Designing a minibinder against a helix-turn-helix DNA binding domain protein

The target is a helix-turn-helix DNA binding domain protein.

Target sequence: MTTDDHLYLDRPLIRTLSGRLRDIHEWAAEALDDAVCRVVSHDRSPIRSDERPLDINLHASDVAHDIHGTLRAWADHICQHSAVPWPGEQRTAAWAKWLNRHLIDLAKTEDAVAAYDEISDSHKRLMRVIDRPTPSEFVGPCQAPREAGQKGLCAGVYCRPDRRSDTLHCGTCQEDIDLPALRVATEAAMGARLFTKTELRTALVMFAKKPVRRETLNSWIRRGRLADHGGGRYRLDEALALIAAGEKRAG

Starting binder sequence: MSLEEKLARFRRRMAGLRSGEELQELVRRLEEDLRDLSPEERFEFMRGGFMGVDSGYESLGRRMFYKAMENPEDMPRLSRIMDRLADEYNRRQ

The predicted pose of the binder on its target:
Amino acid sequence: MTTDDHLYLDRPLIRTLSGRLRDIHEWAAEALDDAVCRVVSHDRSPIRSDERPLDINLHASDVAHDIHGTLRAWADHICQHSAVPWPGEQRTAAWAKWLNRHLIDLAKTEDAVAAYDEISDSHKRLMRVIDRPTPSEFVGPCQAPREAGQKGLCAGVYCRPDRRSDTLHCGTCQEDIDLPALRVATEAAMGARLFTKTELRTALVMFAKKPVRRETLNSWIRRGRLADHGGGRYRLDEALALIAAGEKRAG
Amino acid sequence: MSLEEKLARFRRRMAGLRSGEELQELVRRLEEDLRDLSPEERFEFMRGGFMGVDSGYESLGRRMFYKAMENPEDMPRLSRIMDRLADEYNRRQ
């Protein structure tokens, strides 16, 4: 039994649950769908690939099914216990957004604590499933012919780190891709690209795990150890070589 | 959201990064997340997120840079954030 003004969840718990539903709506449901759909997906070719979906994809599929069912069931509950009309069937992200809009209606039901617990458990299970990195690695940009500056036909070439085949067929751009050759070409292009001093510092964090001090970088430039290729622009491969040389002396 | 969950989310989004629009959104969310962190939390975010210390995410920095190379506006935004973080990191070493 409730009154119109009684909430079975206090305001801090409502805010917490809202945050969890926002995670699901804004990005986490999509991240889960990406994990499930890419591995089971339309790009798979049994003849051209000896790869099989990993077991974690089956687990991700189970979690996706369970969370959708949980959110849908609580949406149904709200509609049965309030004047809120049923919005029709929705995907998981849309259910999370819908539930977030009607959280006060949910909080007015006697089952609100059960809903909080179940939705929070679903959020926790979802976060654990997508906690690990997607087992795919960027290999290089779209290989379809195009003019400089134009976008590629696909989002780029990705493969699992444990892939045993050296070739990949991209169903989007219809290219057969030599993965080792593309890796070499992609690294060469990155090494040859010119960066400002600040951009170079960022690259060194990500490629060498080394946040080089401004004073060190400035010293390399002043002493001619890192060449200015015009306009205050520098090559990543030359900076990486300096770090590697310094690390050999130190250890 | 806890620091550990923010780091996990960042790693997953970097691992799944496929377009310039996704990179722009990642950088926007990064600015929001960093604003709410303490200096100690930003240090750990730098270590675990961008540098990938003690993780299997070594290819993620390369992915981020390859996507930033596709859009000349993305690299300067990322670089300003990283420049501040690198200075903070070096002061706390």
């Amino acid at each position: 039994m409730t009154t119109d003004d009684h909430l079975y969840l206090d305001r801090p718990l409502i805010r917490t649950l809202s945050g969890r539903l926002r995670d699901i709506h804004e990005w986490a449901a999509e991240a889960l769908d990406d994990a499930v759909c890419r591995v089971v997906s339309h790009d798979r070719s049994p003849i051209r690939s000896d790869e099989r979906p990993l077991d974690i994809n089956l687990h991700a599929s189970d979690v996706a099914h369970d969370i959708h069912g949980t959110l849908r069931a609580w949406a149904d509950h709200i509609c049965q216990h309030s004047a809120v009309p049923w919005p029709g069937e929705q995907r998981t992200a849309a259910w999370a957004k819908w539930l977030n809009r009607h959280l006060i209606d949910l909080a007015k039901t006697e089952d609100a604590v059960a809903a909080y617990d179940e939705i929070s458990d679903s959020h926790k299970r979802l976060m654990r499933v997508i906690d690990r990195p997607t087992p795919s690695e960027f290999v290089g940009p779209c290989q379809a012919p195009r003019e400089a500056g134009q976008k590629g036909l696909c989002a780029g070439v990705y493969c699992r780190p444990d892939r045993r085949s050296d070739t990949l067929h991209c169903g989007t751009c219809q290219e057969d891709i030599d993965l080792p050759a593309l890796r070499v070409a992609t690294e060469a292009a990155m090494g040859a690209r010119l960066f400002t001093k600040t951009e170079l510092r960022t690259a060194l964090v990500m490629f060498a795990k080394k946040p080089v001090r401004r004073e060190t970088l400035n010293s390399w430039i002043r002493r001619g150890r890192l060449a200015d290729h015009g306009g205050g622009r520098y090559r990543l491969d030359e900076a990486l070589a300096l770090i590697a040389a310094g690390e050999k002396r130190a250890g | 959201m806890s620091l550990e969950e923010k780091l996990a989310r960042f790693r997953r989004r970097m691992a799944g990064l496929r377009s310039g629009e996704e990179l722009q959104e990642l950088v926007r969310r990064l600015e929001e997340d960093l604003r709410d962190l303490s200096p100690e939390e930003r240090f750990e975010f730098m270590r675990g997120g961008f540098m990938g210390v003690d993780s299997g995410y070594e290819s993620l920095g390369r992915r981020m840079f390859y996507k930033a190379m596709e859009n000349p506006e993305d690299m300067p935004r990322l670089s300003r954030i990283m420049d501040r973080l690198a200075d903070e990191y070096n002061r706390r070493q």

All structures and effects described here are computed predictions, unverified by experiment.

Problem. What happens when we mutate the binder's tyrosine 57 to tryptophan, arginine 62 to tyrosine, phenylalanine 65 to tyrosine and tyrosine 66 to threonine?

Solution. Predicted affinity decreases sharply, and no reliable complex emerges. Phe65, in the binder's fourth helix, sits among target Met190, Phe195, Met206 and Phe207, where an added hydroxyl may be unwelcome. The variant also removes Tyr66's ring from target Phe138 and Arg62's salt bridge with target Glu187. The starting sequence remains our working design.

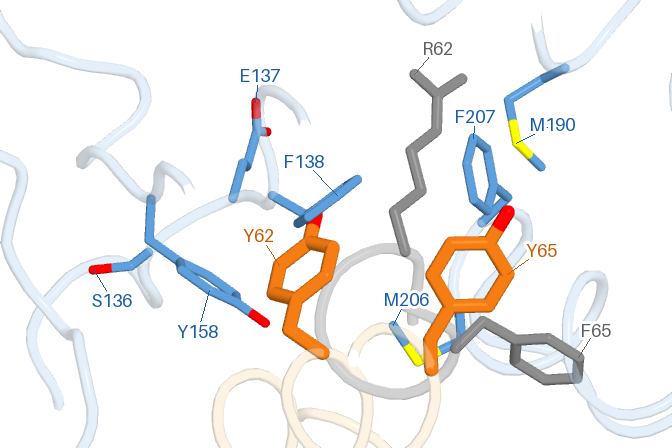
Phenylalanine 65 to tyrosine and arginine 62 to tyrosine near target Phe138, Met190 and Phe207, with old side chains gray, new ones orange and target residues blue. In every panel, a dashed line is a polar contact in that particular model; the description keeps to bonds found in a majority of the models.

Problem. Suppose we change methionine 46 to tyrosine, glutamate 58 to leucine, tyrosine 66 to lysine and alanine 86 to valine. What follows?

Solution. Predicted affinity falls steeply, leaving no dependable pose. Lysine puts a charge where Tyr66 touches target Phe138, Thr186 and Met190, a largely nonpolar surface, and leucine cannot keep Glu58's salt bridge with target Lys209. Either could contribute.

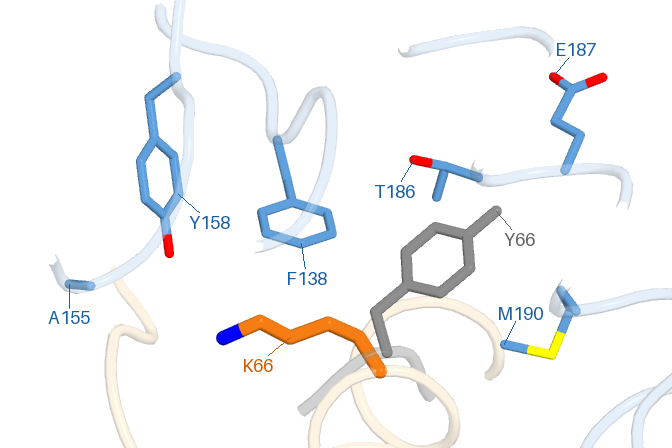
Tyrosine 66 to lysine, near target Phe138, Thr186 and Met190.

Problem. How does the binder fare with alanine 15 to phenylalanine, serine 59 to histidine and methionine 82 to histidine?

Solution. There is a large decrease in predicted affinity, and the binder's placement becomes uncertain. Met82, in the fifth helix, rests against target Thr202, Val205 and Met206, which a polar ring probably suits poorly. Ser59 lies in a loop beside target Glu137, while Ala15 has no lasting contact to lose.

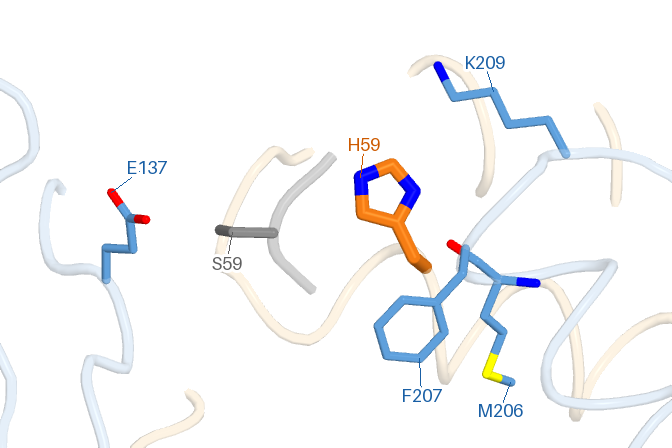
Serine 59 to histidine, near target Glu137 and Lys209.

Problem. What about arginine 12 to glutamate, leucine 26 to valine, glutamate 58 to proline and arginine 62 to proline?

Solution. Predicted affinity increases, and this variant becomes the working design. The binder shifts, giving up the salt bridges from Arg12, Glu58 and Arg62 to target Asp131, Lys209 and Glu187, respectively. Pro58 now meets target Pro135 and Glu137, and Pro62 fits against target Phe138 and Phe207. Positions 12 and 26 have no stable contacts. The prolines may stiffen the loop and the start of the fourth helix while supplying nonpolar surface, although no mutation is tested alone.

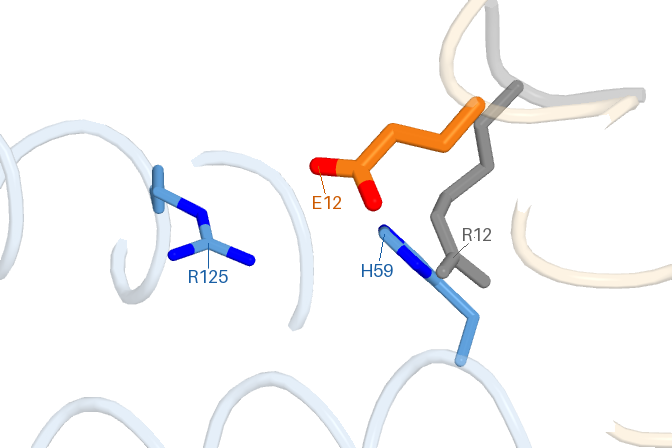
Arginine 12 to glutamate, with target His59 and Arg125.

Problem. From this working design, what do phenylalanine 50 to alanine, proline 58 to leucine, tyrosine 66 to phenylalanine and lysine 67 to arginine do?

Solution. Predicted affinity decreases greatly, and the pose moves. Ala50 loses the ring's contact with target Met206, Leu58 loses the proline's contacts, and Arg67 lies near the like charge of target Lys151. Phe66 still touches target Phe138, Pro141 and Met190, so the other mutations are likelier causes.

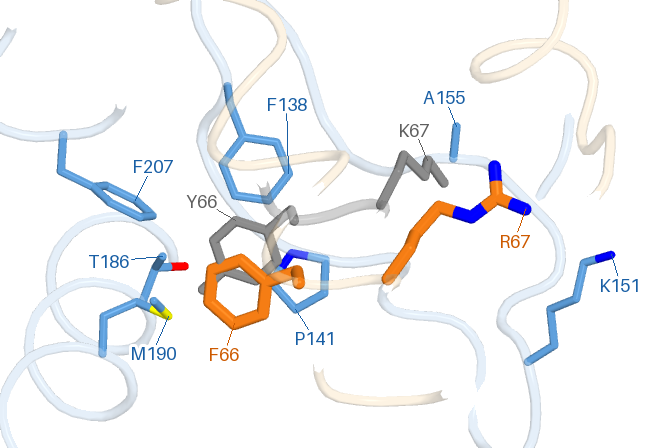
Tyrosine 66 to phenylalanine and lysine 67 to arginine, near target Phe138, Pro141 and Lys151.

Problem. Consider arginine 18 to isoleucine, serine 59 to asparagine, methionine 69 to arginine and asparagine 90 to histidine. Which way does the prediction move?

Solution. Predicted affinity drops substantially, with no settled arrangement of the chains. Met69 lies against target Met190, Arg193 and Phe195, so arginine would bring positive charge to a greasy site that already has some. Histidine may also fail to reproduce Asn90's hydrogen bond to the backbone of target Pro211.

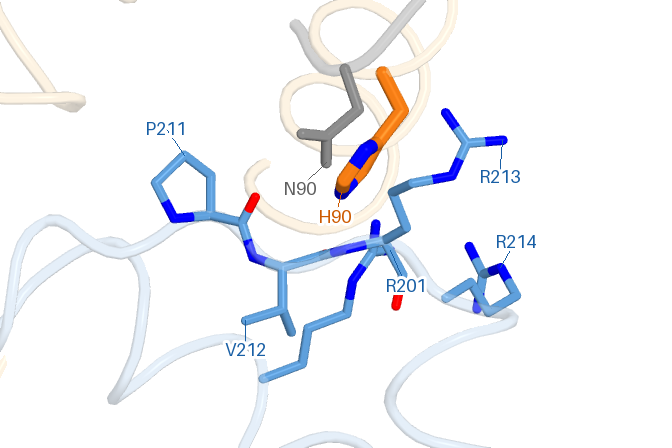
Asparagine 90 to histidine, near target Pro211 and Arg213.

Problem. What comes of alanine 15 to phenylalanine, serine 59 to aspartate and lysine 67 to glutamate?

Solution. Predicted affinity increases greatly, and we carry all three mutations forward. Where Ser59 simply touches target Lys209, Asp59 forms a salt bridge with it and adds a backbone hydrogen bond to target Ser136. As the binder repositions, Phe50 gains a backbone hydrogen bond to that same lysine. Phe15 only grazes target Ala155, and Glu67 has no steady partner. Aspartate offers the clearest chemical explanation, but its share is not isolated.

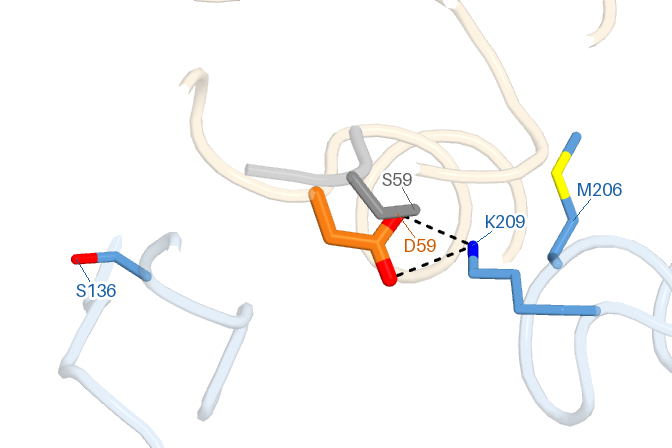
Serine 59 to aspartate, with target Ser136, Met206 and Lys209.

Problem. Starting from here, how do arginine 18 to tyrosine, aspartate 87 to tyrosine and asparagine 90 to aspartate perform?

Solution. The variant shows a large decrease in predicted affinity. In a shifted pose, Tyr18 reaches target Tyr158, but Tyr87 loses the aspartate's salt bridges with target Arg201 and Arg214. Asp90 also lacks the asparagine's hydrogen bonds to target Pro211 and Arg213. The fifth helix's polar contacts seem to outweigh the new aromatic one.

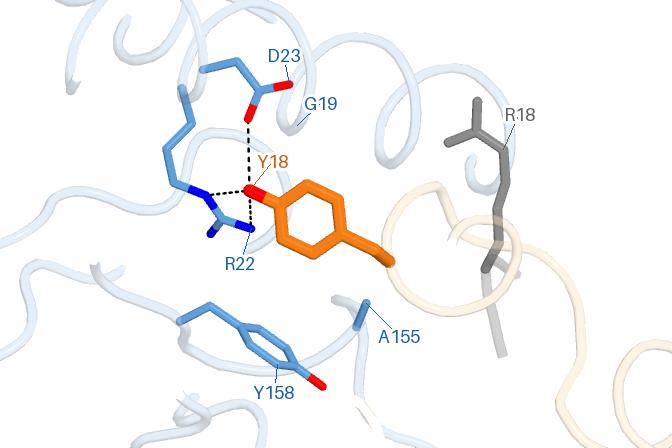
Arginine 18 to tyrosine, near target Ala155 and Tyr158.

Problem. What is the effect of methionine 51 to tyrosine, serine 79 to aspartate, methionine 82 to leucine and asparagine 90 to valine?

Solution. Predicted affinity decreases, so the working design stands. Asp79 gains salt bridges with target Arg201 and Arg214, Leu82 keeps the methionine's packing, and Tyr51 hydrogen bonds to the backbone of target Val205. However, Val90 loses the asparagine's hydrogen bonds, Tyr51 loses target Pro211, and the shifted Phe65 leaves target Met206. The gains apparently do not cover these losses.

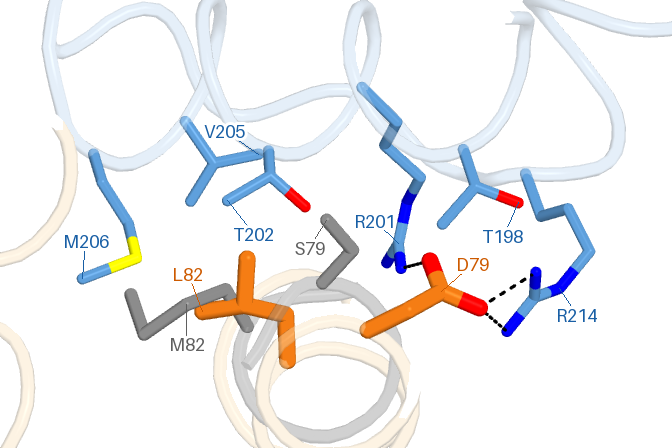
Methionine 82 to leucine and serine 79 to aspartate, near target Arg201, Met206 and Arg214.

Problem. What if we mutate arginine 18 to isoleucine, glycine 56 to tryptophan and aspartate 87 to threonine?

Solution. A steep decrease in predicted affinity follows, without a trustworthy pose. Neutral threonine cannot replace Asp87's charge beside target Arg201 and Arg214. Gly56 only brushes target Pro135, but tryptophan could crowd this loop or restrict its shape.

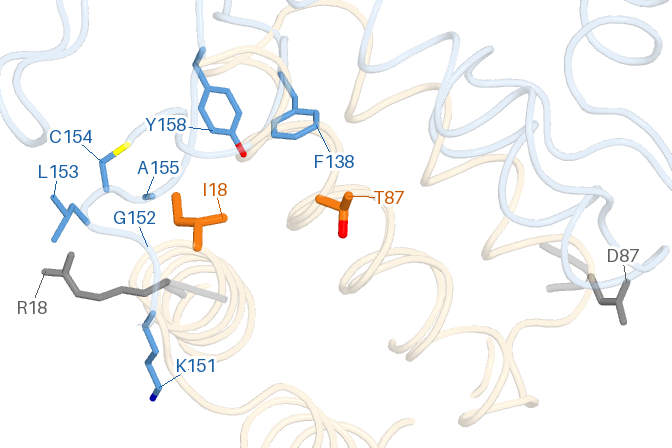
Arginine 18 to isoleucine and aspartate 87 to threonine, with target Lys151, Cys154 and Tyr158 among the residues drawn.

Problem. How does the fourth helix respond to proline 62 to phenylalanine, phenylalanine 65 to arginine and tyrosine 66 to leucine?

Solution. Predicted affinity decreases markedly, and the model cannot place the binder with confidence. Arginine would put a charge in Phe65's site among target Phe195, Ala203, Met206 and Phe207. Phenylalanine may be too large for Pro62's spot, and leucine removes the ring that meets target Phe138 and Pro141.

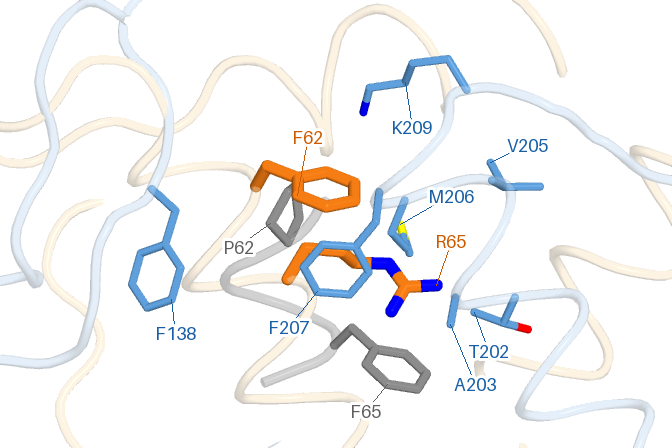
Proline 62 to phenylalanine and phenylalanine 65 to arginine, near target Phe138, Met206 and Phe207.

Problem. Where do tyrosine 57 to arginine, leucine 60 to arginine and aspartate 87 to histidine take us?

Solution. Predicted affinity is much lower. Positions 57 and 60 barely reach the target before or after, whereas His87 loses the salt bridges with target Arg201 and Arg214. Hydrogen bonds from Asp59 to target Ser136 and from Asn90 to target Pro211 also disappear. Losing the charge at 87 is a plausible cause.

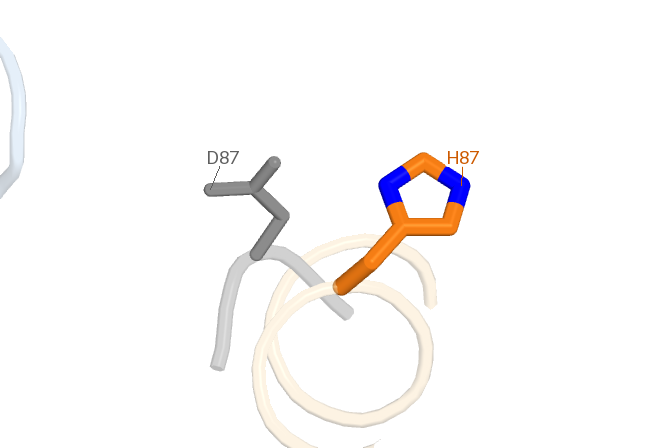
Aspartate 87 to histidine, with no target residue near enough to draw.

Problem. What would you expect from arginine 63 to glutamine, methionine 69 to alanine and aspartate 83 to glycine?

Solution. Predicted affinity decreases heavily, and no convincing complex forms. Each mutation shortens a contacting side chain. Arg63 lies along target Phe138 and Tyr158 and hydrogen bonds to the backbone of target Ala155. Met69 covers target Met190 and Phe195, and Asp83 pairs with target Arg201 and Arg214. Glycine may also loosen the fifth helix.

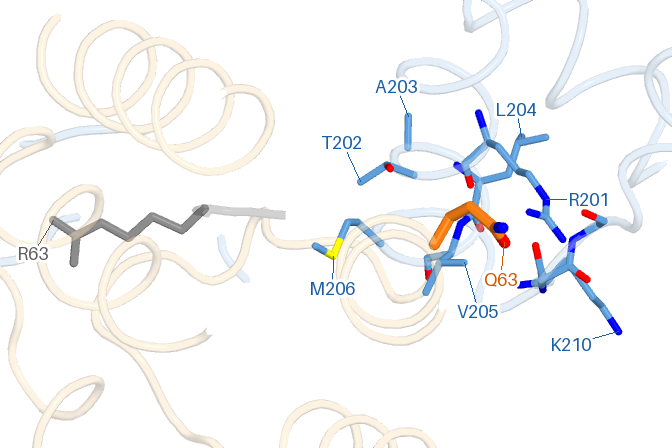
Arginine 63 to glutamine, with target Arg201, Val205 and Met206 among the residues drawn.

Problem. Take arginine 18 to lysine, glutamate 22 to aspartate, proline 62 to glutamate and aspartate 83 to glutamate. What results?

Solution. Here predicted affinity falls a long way, and the pose is unresolved. Glu62 would bring charge to the proline's nonpolar neighbors, target Phe138, Met206 and Phe207. Glu83 keeps its charge, but its extra length might disturb the pairing with the target's arginines. Positions 18 and 22 have little contact to lose.

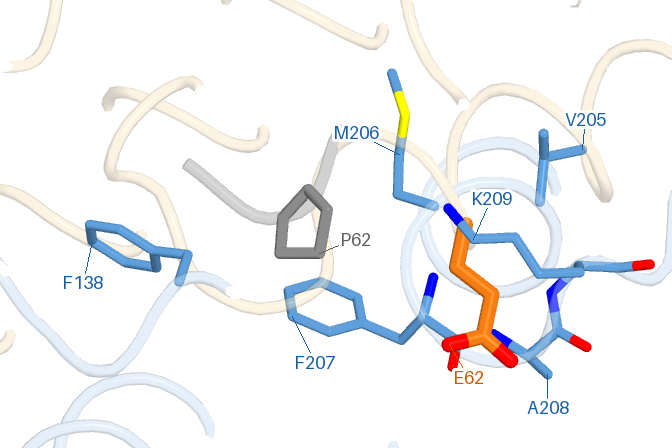
Proline 62 to glutamate, near target Phe138, Met206 and Phe207.

Problem. What do we get from arginine 18 to lysine, methionine 51 to phenylalanine, aspartate 59 to serine and glycine 61 to alanine?

Solution. Predicted affinity decreases strongly. Restoring serine removes the salt bridge with target Lys209 and the backbone hydrogen bond with target Ser136, which supports a role for Asp59. Phe51 trades target Pro211 for Val205, and Phe50 loses its backbone hydrogen bond. Ala61's new packing against target Met206 evidently does not compensate.

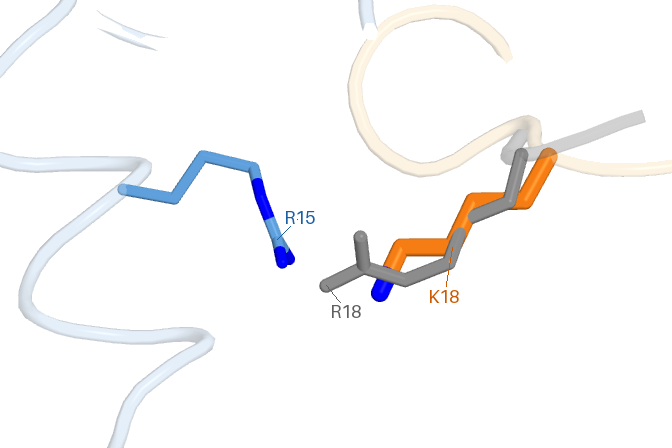
Arginine 18 to lysine, with target Arg15.

Problem. How do glutamate 22 to tryptophan, methionine 51 to tryptophan, aspartate 83 to threonine and aspartate 87 to glutamine affect the design?

Solution. The decrease in predicted affinity is large, and no credible pose remains. Both aspartates facing target Arg201 and Arg214 become neutral, removing the charge for those salt bridges. Tryptophan may also fit less well than flexible Met51 against target Lys209 and Pro211.

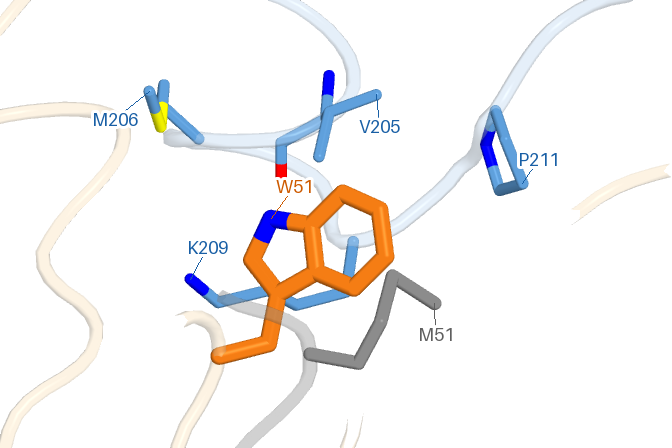
Methionine 51 to tryptophan, near target Lys209 and Pro211.

The best design is the seventh variant, which carries Glu12, Phe15, Val26, Pro58, Asp59, Pro62 and Glu67. Its predicted affinity is far above the starting binder's, and its interface is modelled with confidence.

Final sequence: MSLEEKLARFRERMFGLRSGEELQEVVRRLEEDLRDLSPEERFEFMRGGFMGVDSGYPDLGPRMFYEAMENPEDMPRLSRIMDRLADEYNRRQ

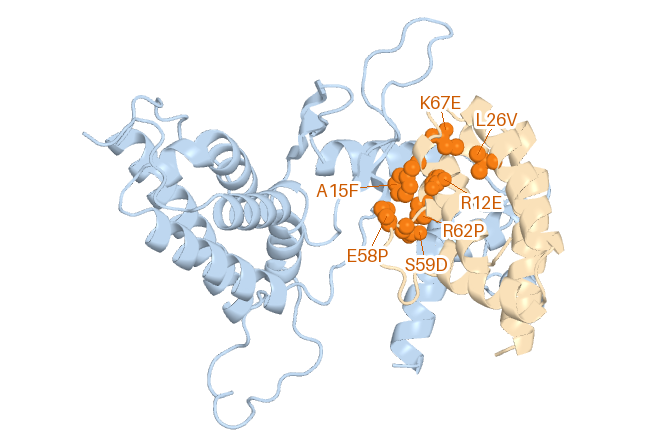
The final complex, with the target pale blue, the binder pale orange and side chains that differ from the start as orange spheres.

What does this target want from a binder? Since mutations always come in groups, each preference is an inference. The predictions favor a nonpolar center over the target's Phe138, Met190, Phe195, Met206 and Phe207: compact proline at binder position 62, aromatic rings at 50, 65 and 66, and flexible methionines at 69 and 82. Met51 and Pro58 extend the packing, and Arg63 lies along target Tyr158.

Around that center, the predictions favor Asp59 beside target Lys209, Asp83 and Asp87 facing target Arg201 and Arg214, and Asn90 bonded to the backbone of target Pro211. They disfavor charge in the nonpolar center, bulky rings at 51 or 62, and trading those aspartates or that asparagine for extra packing elsewhere.